# Substitutions in a nanobody directed at a bacterial endonuclease

A tyrosine on a helix near the C terminus of a bacterial endonuclease marked the target site, offering an aromatic surface flanked by acidic side chains. All structures, and all verdicts on whether a substitution helped, harmed or spared binding, were computed rather than measured.

Target sequence: MYNKELVGTAKCLRKNMTQEEKHLWYDFLKNYPVRFYRQKPVGDYIVDFYCAKARTVIELDGSQHYEEKEIVKDKIRTEFISKYKIKVIRIPNDAIRKNFDGVCDYIGDIIKHSL

Starting nanobody: AVQLQASGGGFVQPGGSLRLSCAASGFKVSTYSMGWFRQAPGKEREFVSAIESLTLDKYYADSVKGRFTISRDNSKNTVYLQMNSLRAEDTATYYCARLKEYWSGLVRDEAEYDVWGQGTQVTVSS

Numbering is sequential along each chain, not by an antibody scheme. Initially, binder Thr31 and Leu54 lay against that tyrosine, target Tyr106, while binder Lys28 and Asp57 formed salt bridges with target Asp109 and Lys98, respectively.

## Around target Tyr106

The first mutant changed Ser30 to Thr and Thr31 to Val in CDR1, and it ranked better. Position 30 had no stable partner before or after, Val31 kept the contact with target Tyr106, and binder Tyr102 now also reached that ring. Replacing a hydroxyl with a methyl at position 31 may have suited the aromatic surface, although neither substitution was tested alone. This became the current lead.

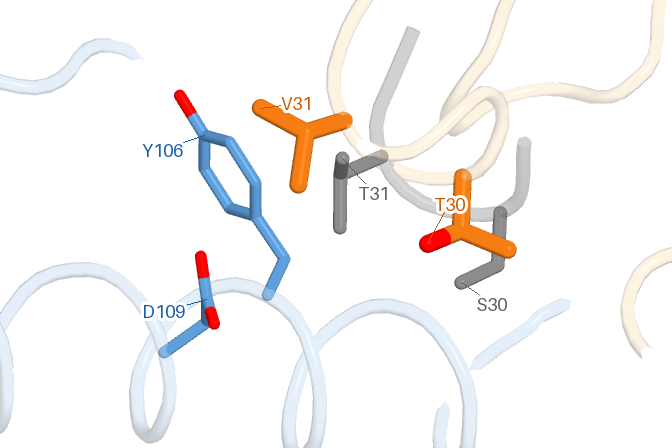
Ser30 to Thr and Thr31 to Val near target Tyr106 and Asp109, with old side chains gray, new ones orange and target residues blue. Each close-up shows one of several predicted models, with close polar atoms joined by dashes; only those that persist from model to model count as bonds in the text.

Combining Val31 to Leu, Leu54 to Trp and Trp103 to Glu ranked far worse. In the lead, Val31 and Leu54 had touched target Tyr106, and Trp103 had rested on target Arg90. The mutant could not be placed reliably, so crowding around the tyrosine was only a possible cause.

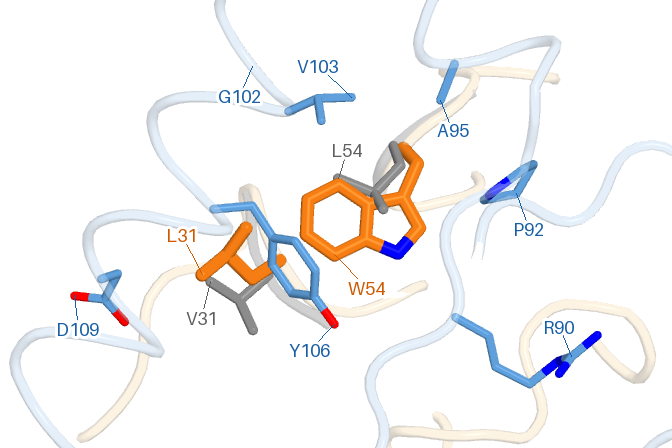
Leu54 to Trp and Val31 to Leu, overlaid on the earlier pose, with target residues including Val103 and Tyr106.

## CDR2 and target Asn99

With Ser53 to Gly and Leu56 to Val, the modelled interaction got weaker. Ser53 had grazed target Asn99 and Leu56 had leaned against it. Both substitutions trimmed side chains there, but no dependable pose emerged to show the consequences.

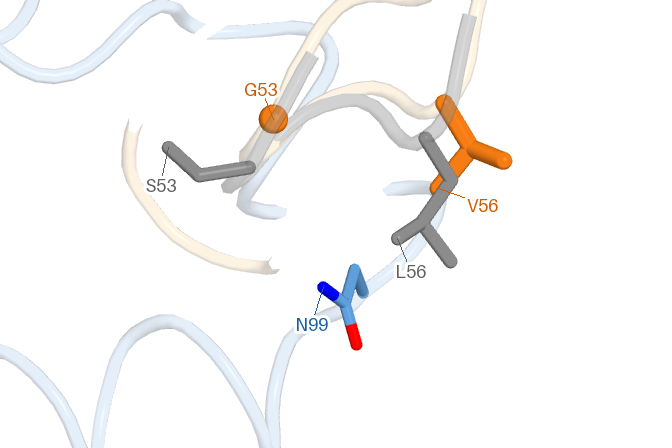
Ser53 to Gly and Leu56 to Val beside target Asn99.

Thr55 to Leu was inferior by the score. Leucine kept the contact with target Pro92 and added Asp94 and Ala95, but the backbone hydrogen bond to target Lys98 disappeared. Binder Asp57 also lost its salt bridge to that lysine, and binder Leu56 left target Asn99. These losses apparently outweighed the extra packing.

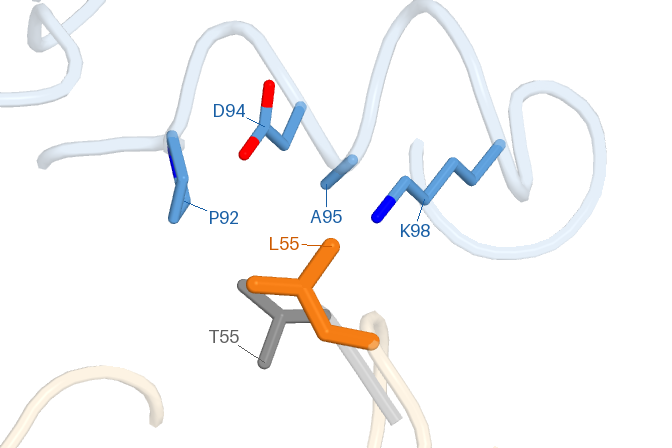
Thr55 to Leu with target Pro92, Asp94, Ala95 and Lys98.

## The CDR3 aromatics

Changing Tyr102 to Arg and Trp103 to Tyr left the ranking about level, and the lead was kept. In a shifted pose, position 102 exchanged packing on target Tyr106 for a salt bridge to Asp109, while position 103 left target Arg90 and only brushed Tyr106. New CDR1 contacts with target Gly102 and Asp105 may have helped offset the loss of CDR2's bonds to target Lys98.

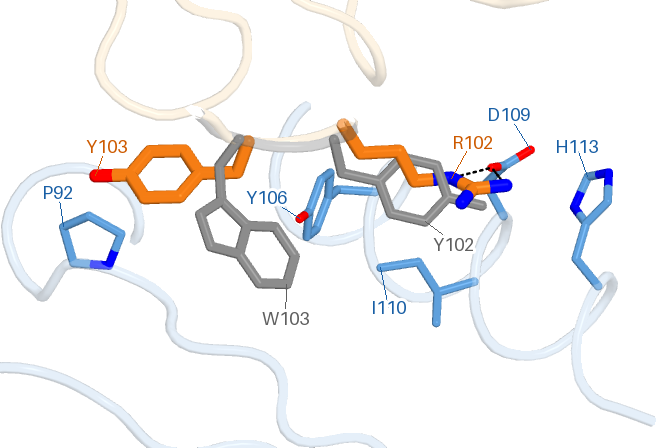
Tyr102 to Arg and Trp103 to Tyr near target Tyr106 and Asp109, with the old binder overlaid on the new pose.

A mutant carrying Lys28 to Thr, Ser33 to Asn and Trp103 to Tyr ranked worse. Neither CDR1 position held a lasting contact before or after. The pose moved and Tyr103 lacked tryptophan's contact with target Arg90, but the previous mutant had tolerated that loss, leaving the cause unclear.

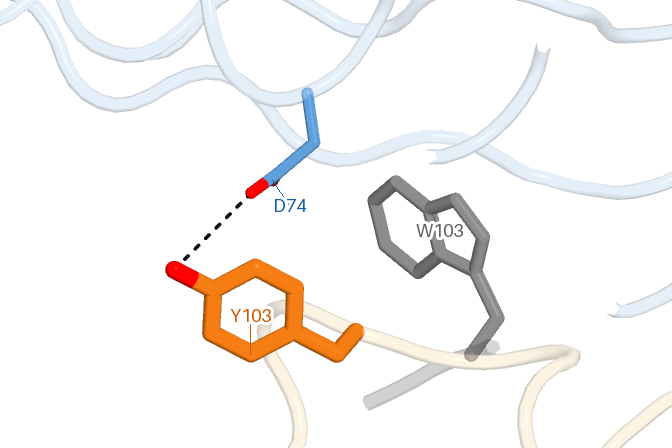
Trp103 to Tyr and target Asp74, with the old binder overlaid on the new pose.

## CDR2 and the base of CDR3

Leu56 to Val alone was predicted to weaken binding. Leucine had lain against target Asn99, whereas valine made no persistent contact, probably because it was too short to reach.

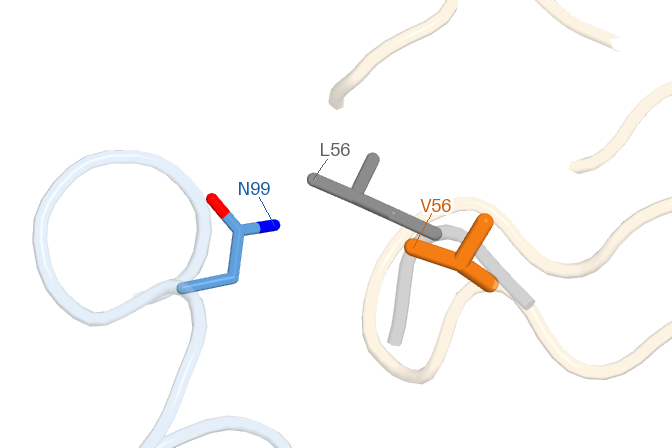
Leu56 to Val beside target Asn99.

Asp114 to Gly, at the base of CDR3, strengthened the modelled interaction and was carried forward. Neither residue engaged the target, but the pose shifted. Binder Lys28 and Thr30 settled against target Asp105, with Thr30 also meeting target Gly102, while binder Val31 left target Tyr106 and CDR2 lost its bonds to target Lys98. The effect was presumably indirect, through greater backbone freedom or the removal of a negative charge.

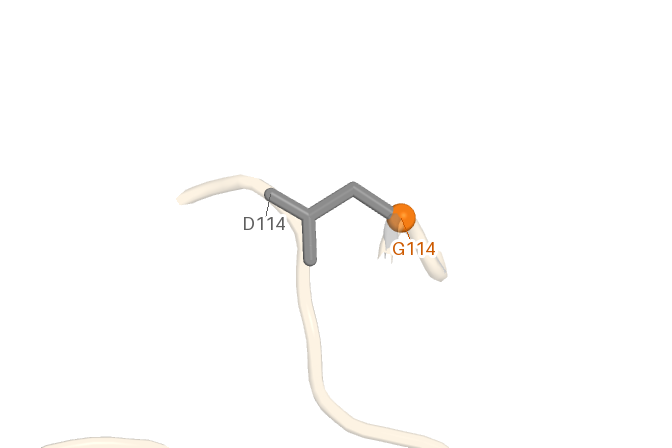
Asp114 to Gly, with the old binder overlaid on the new pose and no target residue close enough to draw.

## CDR1 and the acidic helix

Thr30 to Gln with Val31 to Ile was far inferior by the score. Thr30 had fitted against target Gly102 and hydrogen-bonded to Asp105, and Val31 had contacted target Asp105 and Asp109. Larger side chains may not have fitted so near the helix, although the mutant's placement was too uncertain to tell.

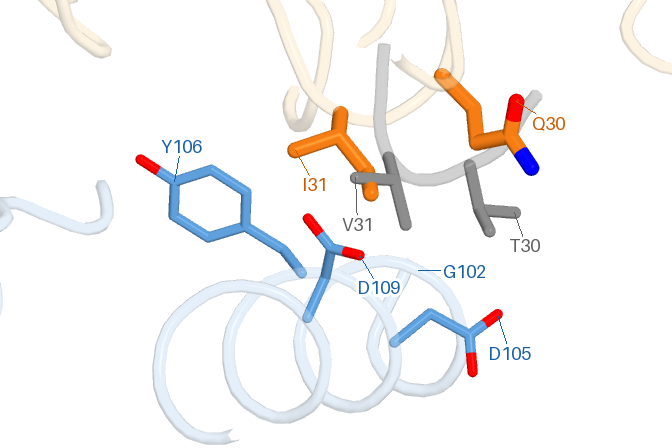
Thr30 to Gln and Val31 to Ile with target Gly102, Asp105, Tyr106 and Asp109.

## Along CDR3

Lys100 to Thr left predicted binding essentially unchanged and was not adopted on its own. Neither side chain had a regular target partner, and a new contact between binder Leu54 and target Pro92 brought no evident benefit.

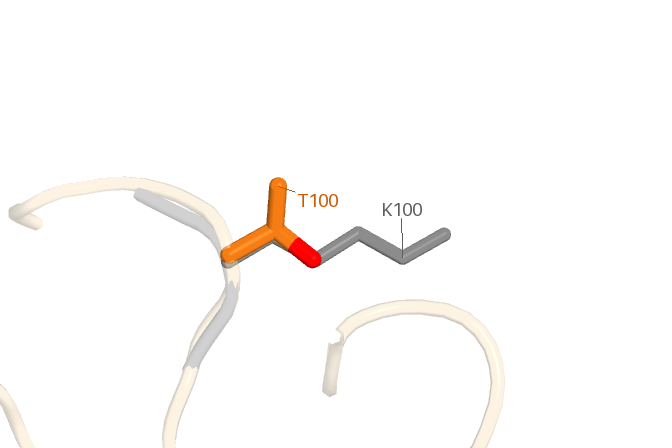
Lys100 to Thr, with no target residue close enough to draw.

When Lys100 to Thr was joined by Trp103 to Phe and Leu106 to Ser, the mutant ranked better and became the current lead. Binder positions 100 and 106 remained without stable contacts, and Phe103 skimmed target Tyr106 as tryptophan had. The contacts did not explain the gain.

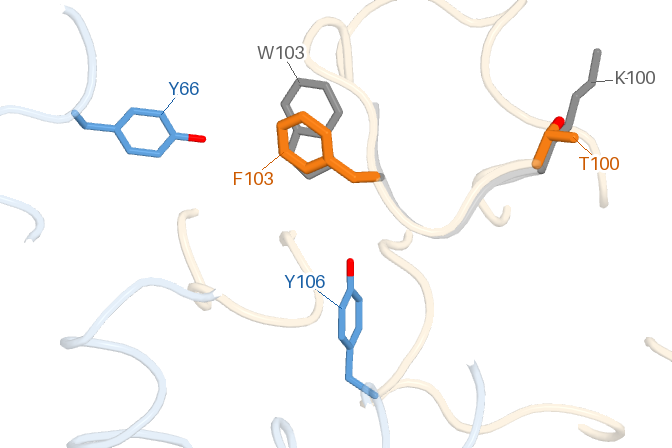
Trp103 to Phe and Lys100 to Thr with target Tyr66 and Tyr106.

Tyr102 to Phe was predicted to weaken binding greatly. The binder's tyrosine had nestled against target Tyr106, Asp109 and Ile110 and hydrogen-bonded to Asp109. Phenylalanine lacked only the hydroxyl, yet gave no trustworthy pose. This suggested that a polar link to target Asp109 mattered, which arginine had supplied earlier through a salt bridge.

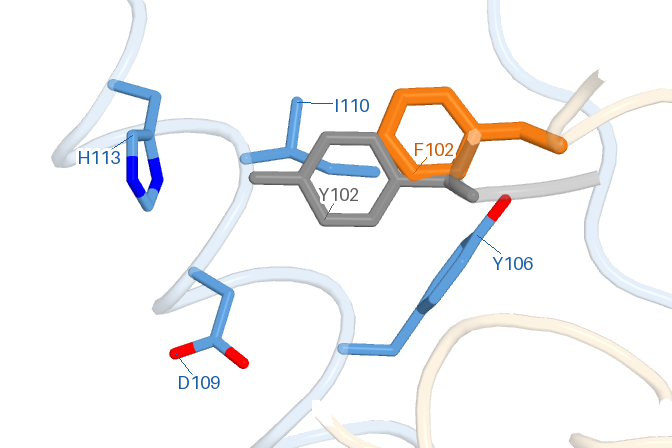
Tyr102 to Phe with target Tyr106, Asp109, Ile110 and His113.

## Target Asn99 and the adjoining helix

Leu56 to Gln ranked far worse. Packing against target Asn99 dwindled to a glancing contact, and binder Thr30 no longer packed against target Asp105. Together with the valine result, this implied that position 56 needed both reach and nonpolar bulk.

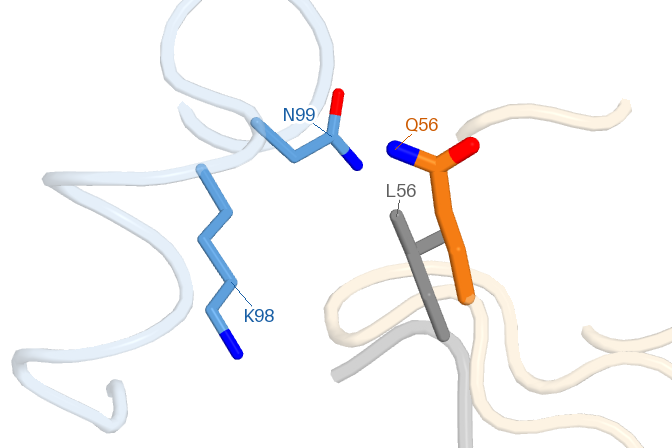
Leu56 to Gln beside target Lys98 and Asn99.

The combination of Thr30 to Arg, Ser33 to Asn and Tyr102 to Arg made the modelled interaction much weaker. It replaced the hydroxyl-bearing residues bonded to target Asp105 and Asp109, and the complex could not be modelled with confidence. Since Ser33 had no stable contact and Arg102 had been tolerated in an earlier background, bulky Arg30 was a plausible but unproven cause.

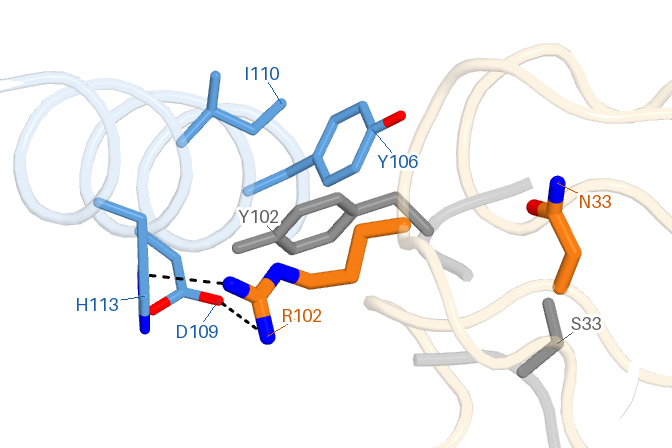
Tyr102 to Arg and Ser33 to Asn with target Tyr106, Asp109, Ile110 and His113.

Thr30 to Phe, on its own, was far inferior by the score. The ring contacted target Asp105 and Tyr106 but gave up threonine's hydrogen bond and its fit against target Gly102. The binder shifted, gaining contacts at target Pro92 and Lys98 while its own Lys28 and Val31 came away from target Asp105. The close approach that a glycine permits seemed to call for a small partner.

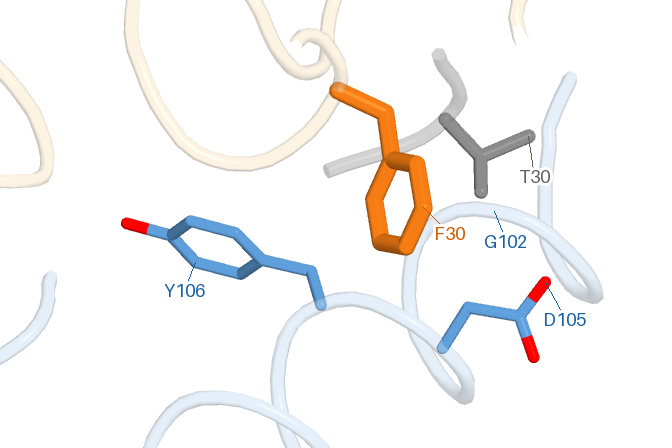
Thr30 to Phe with target Gly102, Asp105 and Tyr106.

Thr30 to Ser, Lys58 to Leu and Glu101 to Ser together ranked worse. Ser30 preserved the hydrogen bond to target Asp105 but lost the packing against that residue and target Gly102. Binder positions 58 and 101 had no consistent contacts in either form, which pointed to threonine's missing methyl without isolating it.

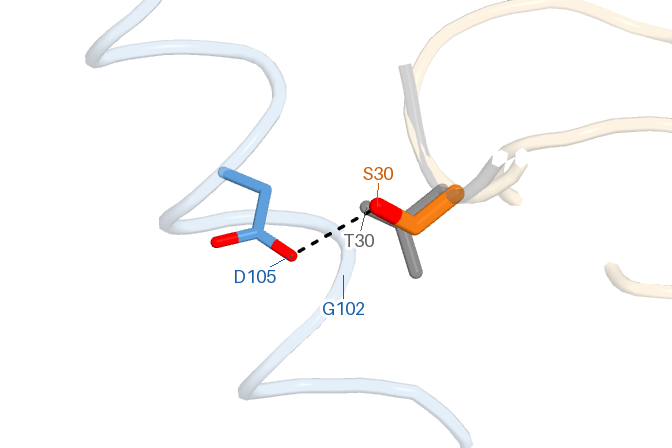
Thr30 to Ser beside target Gly102 and Asp105.

Changing Lys28 to Thr, Thr30 to Arg and Ser33 to Asn was predicted to weaken binding sharply. The lead had held target Asp105 through a salt bridge from Lys28 and a hydrogen bond from Thr30. Arginine can also pair with aspartate, but no credible pose was found, perhaps because it was too large here.

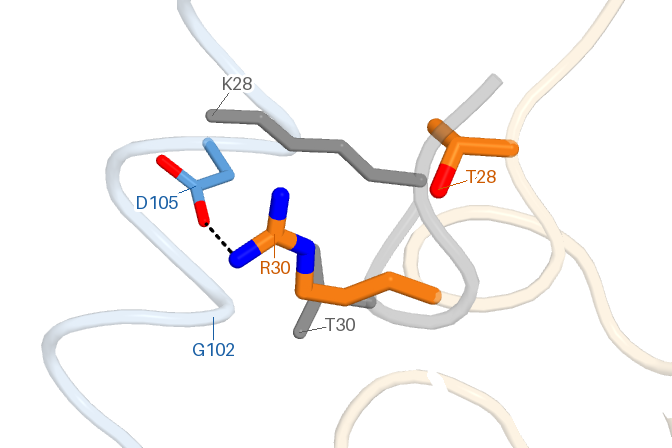
Thr30 to Arg and Lys28 to Thr with target Gly102 and Asp105.

## The whole interface

The best design carried Ser30 to Thr, Thr31 to Val, Lys100 to Thr, Trp103 to Phe, Leu106 to Ser and Asp114 to Gly. It ranked far better than the start, and its predicted interface was moderately confident.

Final nanobody: AVQLQASGGGFVQPGGSLRLSCAASGFKVTVYSMGWFRQAPGKEREFVSAIESLTLDKYYADSVKGRFTISRDNSKNTVYLQMNSLRAEDTATYYCARLTEYFSGSVRDEAEYGVWGQGTQVTVSS

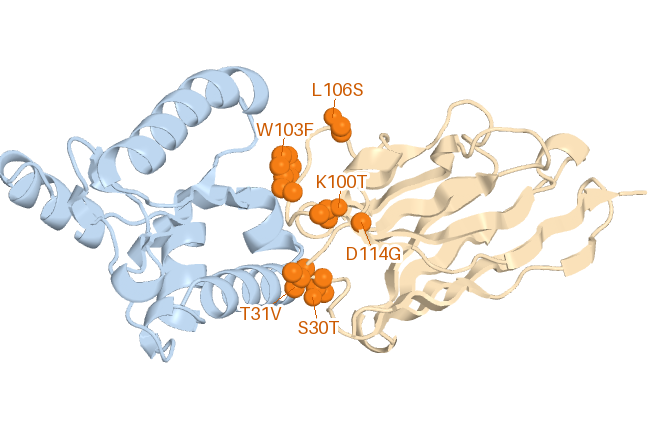
The final complex, with the target pale blue, the binder pale orange and side chains that differ from the start as orange spheres.

The predictions favored a binder that covered target Tyr106 with nonpolar surface while giving the neighboring aspartates polar partners. Binder Val31, Leu54 and Tyr102 provided the cover, and the Tyr102 hydroxyl bonded to target Asp109. Target Asp105 was served by a positive charge at binder position 28 and a compact threonine at 30, which also fitted against target Gly102. Target Asn99 took backbone hydrogen bonds from binder Ser53 and Leu54 and packing from leucine at 56. Away from the contacts, glycine was preferred to aspartate at binder position 114.

The predictions argued against bulky side chains at binder position 30, leucine at 55, a shorter or polar residue at 56, and a side chain at 102 unable to bond to target Asp109. Enlarging binder positions 31 or 54 also looked unfavorable, although that evidence came only from combined substitutions.